# Editing a minibinder against a DnaA N-terminal domain-containing protein

The target was a DnaA N-terminal domain-containing protein from Bacteriovoracales.

Target sequence: MGYSTKQAEDRLKRSINHRLKEILNTERDNPVLKAQHSWSIVSEQLRFILGEEVHRQWFQKAKPLVLNNKILILQTHSTFAAQWINTHYQELVENLLKSQDRNLSCFFIAPKKTTRKSHFCSK

Starting binder sequence: SLKDELLAEIGDIFLAAKRFLEALEKQGKISRKVVQKILQEVAEALFEIYEEHAEDITKDNFEKILRKLEKATEKTIEKYLNQ

All structures and binding effects described here were predicted by computation, and none was measured.

1. Q to N at position 40, in the binder's second helix, was predicted to strengthen binding over the starting design. Q40 had rested against target I109 and hydrogen-bonded to the backbone of target F108 and A110. The shorter N40 kept only the A110 bond and packed against that residue. Binder F14, K18 and Q36 gained packing with target I109, F107 and A82, respectively, which may have outweighed the loss of K18's salt bridge to target E94 and binder F47's contact with I109. This mutant became the working design.

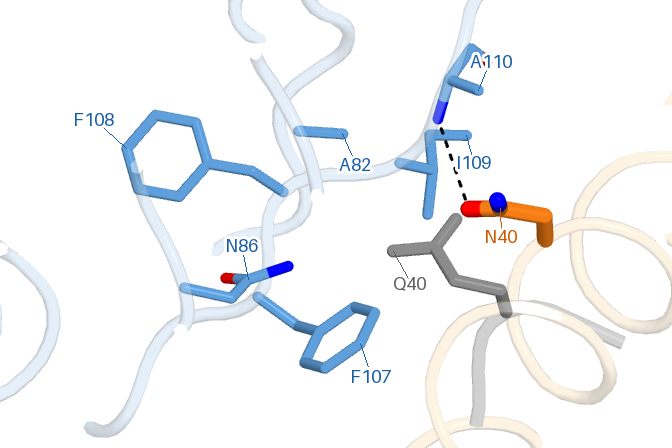
Q to N at position 40, with the old side chain in gray, the new one in orange, and target residues including F108, I109 and A110 in blue. Dashes in these pictures mark polar contacts in a single prediction; the discussion ignores those that don't recur across predictions.

2. F to V at position 14, in the first helix, gave a large predicted loss. The phenyl ring had spanned target I71, I73, F107 and I109, whereas valine reached only I73, and the binder shifted. Valine is also hydrophobic, but it was probably too small to cover this broad patch.

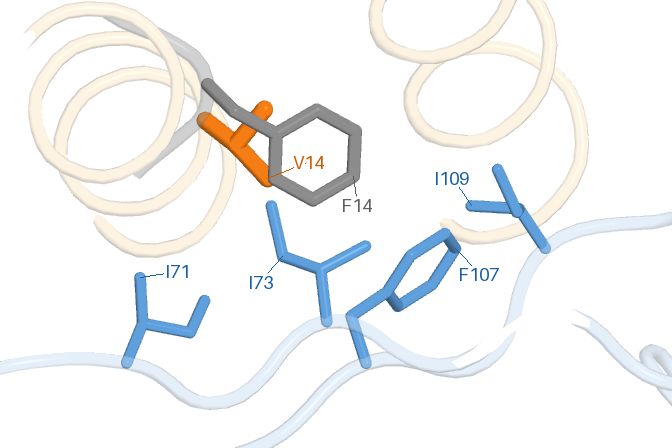
F to V at position 14, with target I71, I73, F107 and I109.

3. E to D at position 48, in the second helix, scored above the working design. E48 had lacked a consistent partner, but D48 formed a salt bridge with target K112. The binder also moved, and its E44 gained a hydrogen bond to the backbone of target K113. The shorter side chain may have held the same negative charge in a better place for this loop. The edit joined N40 in the working design.

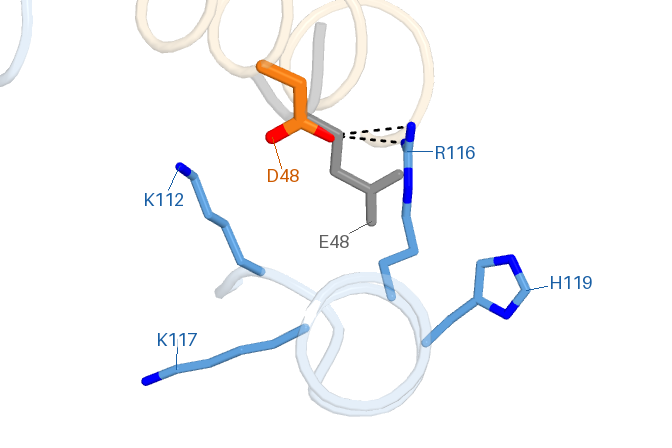
E to D at position 48, with target K112, R116, K117 and H119.

4. Q to I at position 36, in the second helix, was computed to be unfavorable. Q36 had packed against target A82, Q83 and F107 while hydrogen-bonding to target N86 and the F108 backbone. In a shifted pose, isoleucine touched Q83, N86 and F107, but its hydrocarbon side chain could make neither bond. Packing alone seemed a poor substitute at this partly polar site.

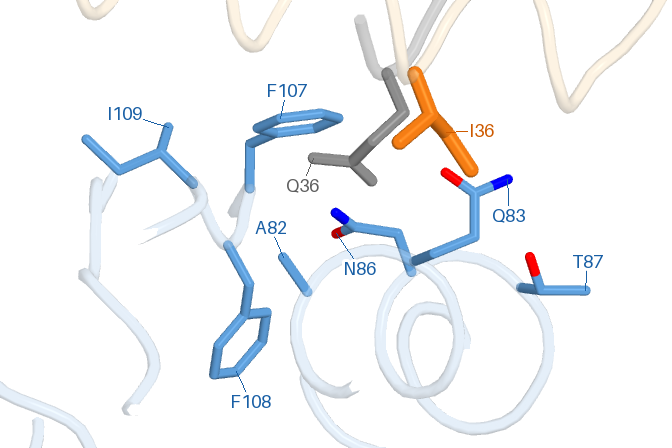
Q to I at position 36, among target residues including Q83, N86, F107 and F108.

5. K to L at position 18, in the first helix, was predicted to weaken binding. Both side chains lay against target F107. The binder moved, bringing its D4 against target D29 and giving its R19 a hydrogen bond to target S105. These contacts did not explain the loss.

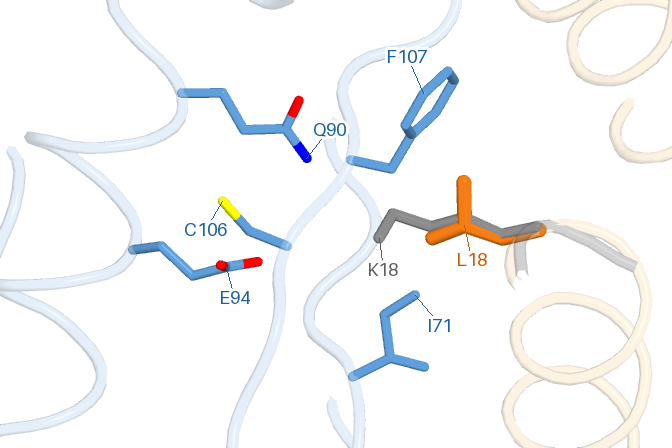
K to L at position 18, near target E94, C106 and F107.

6. E to L at position 22, in the first helix, scored below the working design. Neither residue made a lasting contact with the target. The pose changed, and binder K18 and R32 found new polar partners, including a salt bridge from K18 to target E94, so the contacts offered no clear reason for the result.

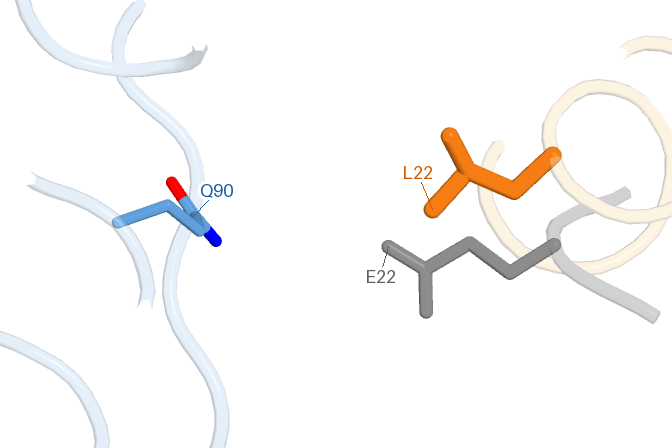
E to L at position 22, with target Q90.

7. A to M at position 8, in the first helix, left predicted binding about the same. Methionine kept the hydrogen bond from the binder's backbone to target N68 and added packing against target P31 and N68. A backbone bond can survive a change of side chain, which may explain the tolerance. The extra packing brought no evident benefit, and A8 stayed.

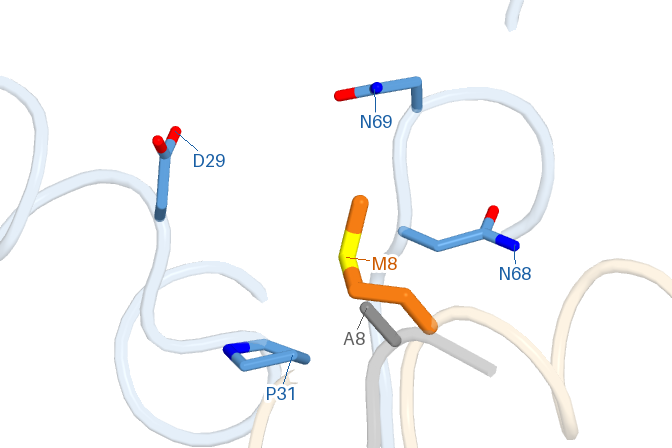
A to M at position 8, beside target D29, P31, N68 and N69.

8. F to V at position 14, now made with D48 present, scored far below the working design. Once more, contact with target I71, I73, F107 and I109 shrank to I73 alone. As the binder shifted, its K18 left target F107 for a salt bridge with target E94. New polar contacts apparently could not replace the ring's hydrophobic coverage.

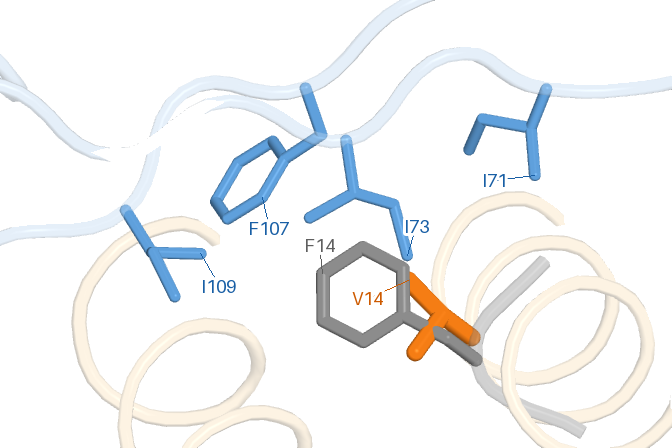
F to V at position 14, shown with target I71, I73, F107 and I109.

9. R to I at position 32, in the second helix, brought a predicted loss. Arginine had only grazed target Q83, T87 and F107, and isoleucine had no consistent contact. A long, charged side chain may suit this largely polar edge better than a short, branched hydrocarbon, although such light contacts were thin evidence.

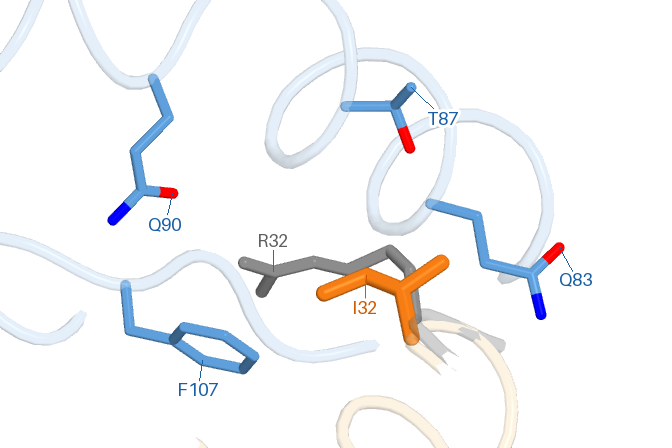
R to I at position 32, with target Q83, T87, Q90 and F107.

10. L to V at position 15, in the first helix, was predicted to weaken binding. Valine still met target K70 and I71, as leucine had, but the pose changed and neighboring binder F14 lost contact with target I109. Leucine's extra reach may have helped seat the helix so that the ring covered its whole patch.

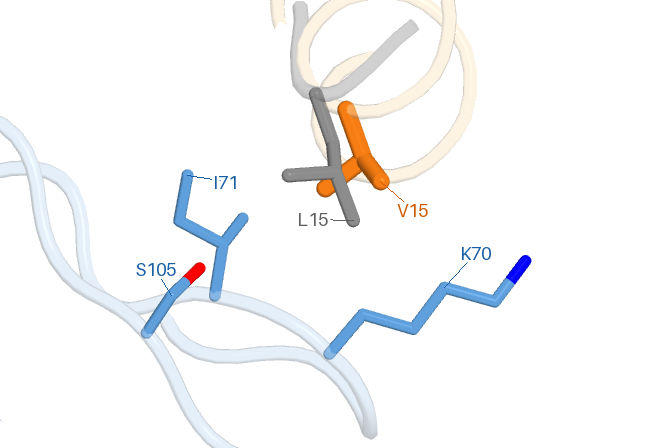
L to V at position 15, near target K70, I71 and S105.

11. F to L at position 47, in the second helix, was computed to be strongly unfavorable. F47 had covered target L65, V66 and I73. The mutant could not be placed reliably on the target, so its contacts were unknown. As at position 14, a smaller hydrophobic residue was probably unable to fill the space of an aromatic ring.

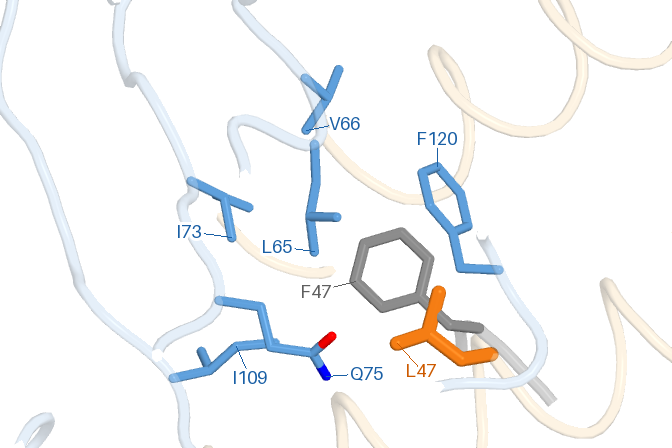
F to L at position 47, among target residues including L65, V66 and I73.

12. E to P at position 51, in the second helix, produced a large predicted loss. E51 had formed a salt bridge with target K112, and no dependable bound arrangement emerged for the mutant. Proline removes the charge and also lacks the backbone NH used in helical hydrogen bonds. Either could have mattered, and this edit could not separate them.

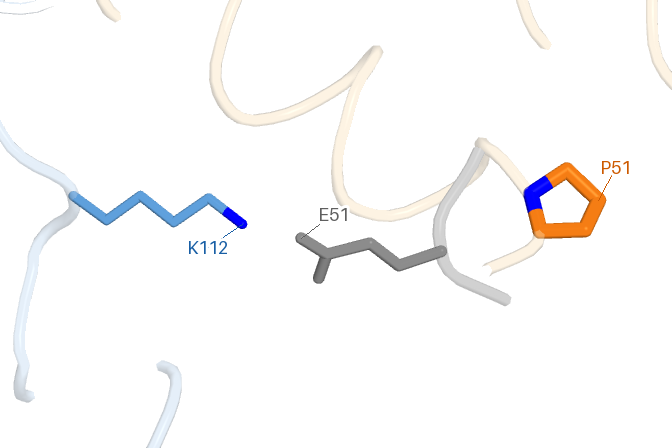
E to P at position 51, with the mutant laid onto the working design's pose beside target K112.

13. E to Q at position 63, in the third helix, made little difference to predicted binding. Neither side chain engaged the target consistently, which probably explained why the charge was dispensable. The binder shifted and its E44 lost the backbone bond to target K113, with no evident cost. The edit was not kept.

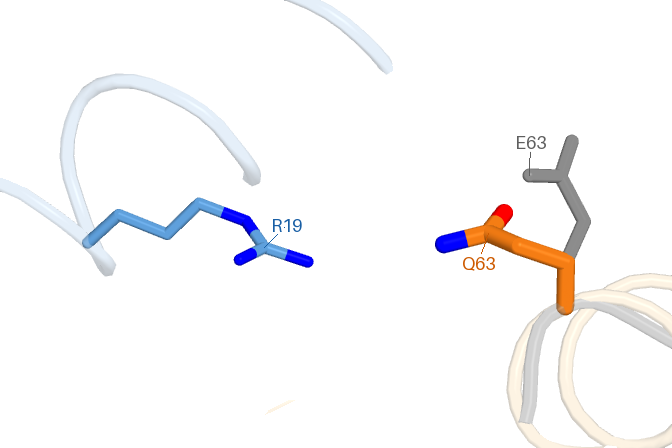
E to Q at position 63, with the old binder laid onto the new pose and target R19 drawn.

14. E to V at position 5, in the first helix, scored about level with the working design. Glutamate had only brushed target I23, whereas valine packed against it, a natural pairing of hydrophobic side chains. Binder E44 again lost its bond to target K113. The changes may have been minor or offset each other, and E5 was retained.

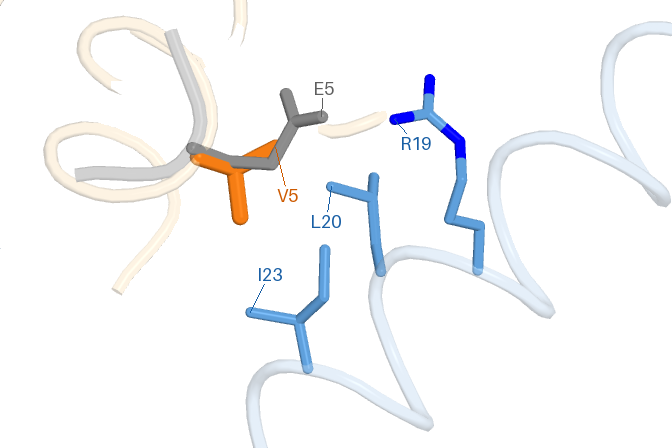
E to V at position 5, with target R19, L20 and I23.

15. A to N at position 8 was computed to be roughly neutral. Asparagine preserved the backbone hydrogen bond to target N68 and added packing there, while binder D4 lost contact with target N30 and binder E44 lost its bond to target K113. Together with the methionine mutant, this suggested that side-chain identity mattered little here. The working design kept alanine.

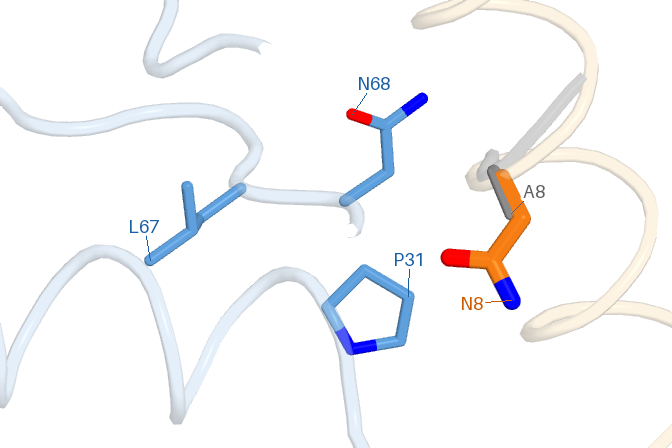
A to N at position 8, beside target P31, L67 and N68.

16. E to Q at position 51 was predicted to weaken binding greatly. Glutamine cannot form the salt bridge that E51 had made with target K112, and the mutant's placement was uncertain. Because glutamine is close to glutamate in size and sits comfortably in helices, the missing negative charge was the simplest explanation covering both this mutant and the proline one.

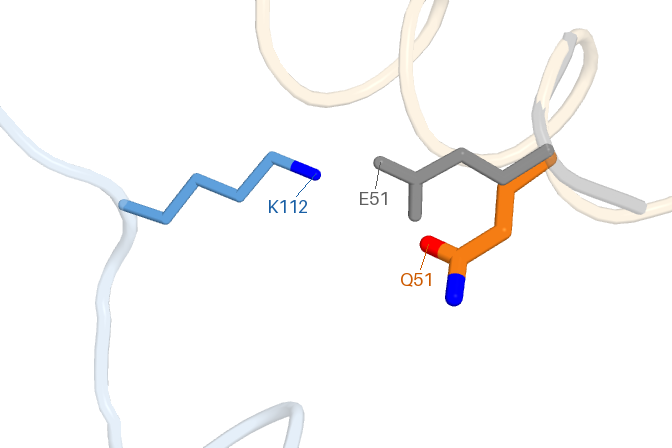
E to Q at position 51, with the mutant laid onto the working design's pose beside target K112.

17. L to F at position 39, in the second helix, scored far below the working design. Leucine had touched target F107, and phenylalanine extended that contact to target I73 and I109. However, binder F14 lost its packing with target I71, F107 and I109. The new ring seemed to compete with F14 for the same surface, a cost that new hydrogen bonds from binder R32 apparently did not repay.

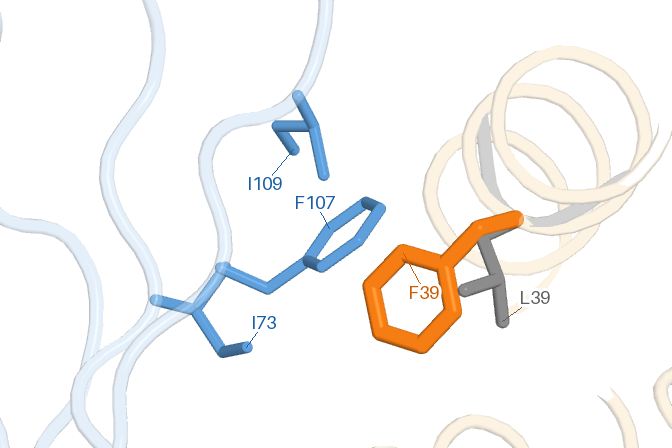
L to F at position 39, with the old binder laid onto the new pose near target I73, F107 and I109.

18. D to E at position 12, in the first helix, led to a large predicted loss. Glutamate kept aspartate's hydrogen bond to target N68, packed against target R19 and K70, and formed a salt bridge with K70. Elsewhere, despite some new peripheral contacts, binder F14 lost target I109, and binder Q36 lost its packing with target A82 and its bond to target N86. The longer side chain may have gained local contacts at the expense of more valuable ones.

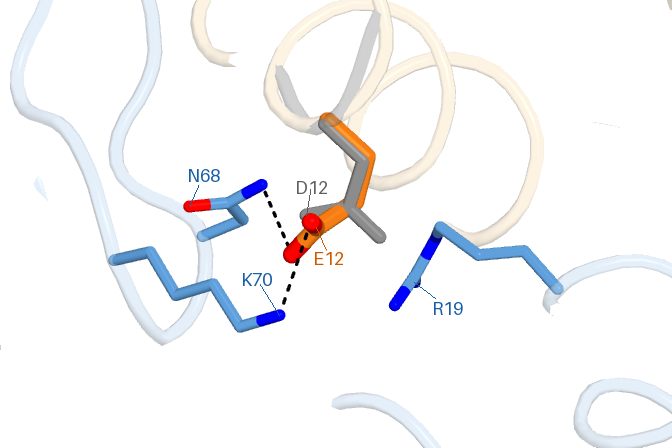
D to E at position 12, with the old binder laid onto the new pose near target R19, N68 and K70.

19. D to Q at position 12 was computed to be highly unfavorable. D12 had hydrogen-bonded to target N68, but the mutant gave no trustworthy pose for comparison. Glutamine and glutamate are both one carbon longer than aspartate, and both fared badly despite their different charges, suggesting that length mattered here.

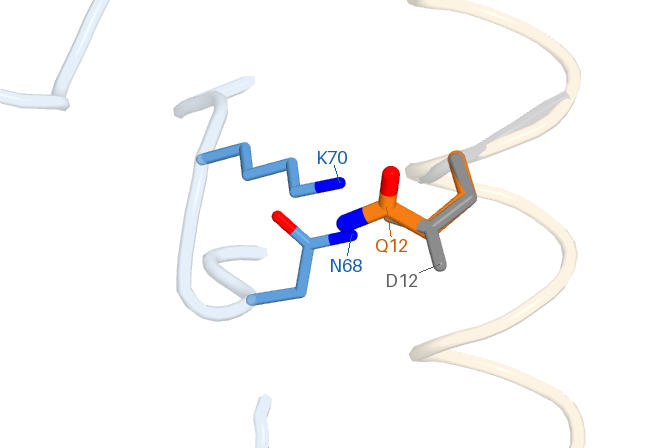
D to Q at position 12, with the mutant laid onto the working design's pose beside target N68 and K70.

The best design carried two edits, Q to N at position 40 and E to D at position 48. It scored far above the starting design, and its interface was predicted with confidence.

Final binder sequence: SLKDELLAEIGDIFLAAKRFLEALEKQGKISRKVVQKILNEVAEALFDIYEEHAEDITKDNFEKILRKLEKATEKTIEKYLNQ

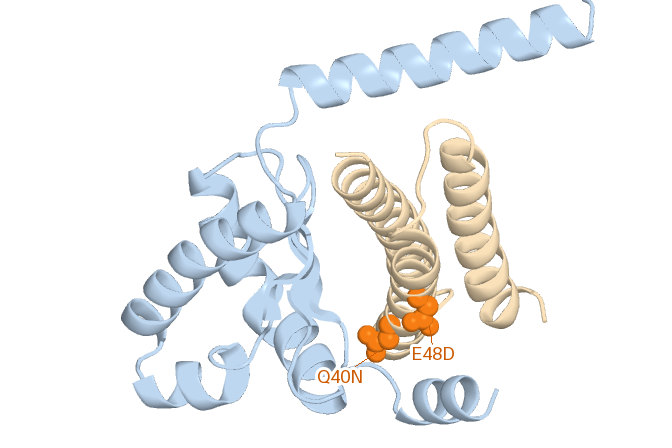
The whole final complex, with the target in pale blue, the binder in pale orange, and binder side chains N40 and D48 as orange spheres.

The predictions favored a binder with large aromatic side chains at positions 14 and 47. Binder F14 covered target I71, I73, F107 and I109, while binder F47 covered target L65, V66 and I73. Beside them, leucine was preferred to valine at binder position 15 and to phenylalanine at position 39, apparently because it left F14 well seated.

Around that hydrophobic center, the predictions favored polar side chains of particular lengths: a short D12 on the binder for target N68, a short N40 for the backbone of target A110, and the amide of Q36 for target N86 and the F108 backbone. Target K112 was best met by two negative charges, binder D48 and E51. Binder positions 5, 8 and 63 tolerated the edits tried without a predicted gain.

The changes to avoid, by these predictions, were shrinking either aromatic residue, crowding F14, lengthening D12, removing the charge of E51, and replacing binder K18, E22, R32 or Q36 with branched hydrophobic residues. Added contacts alone were a poor guide, especially when they came at the expense of the central packing.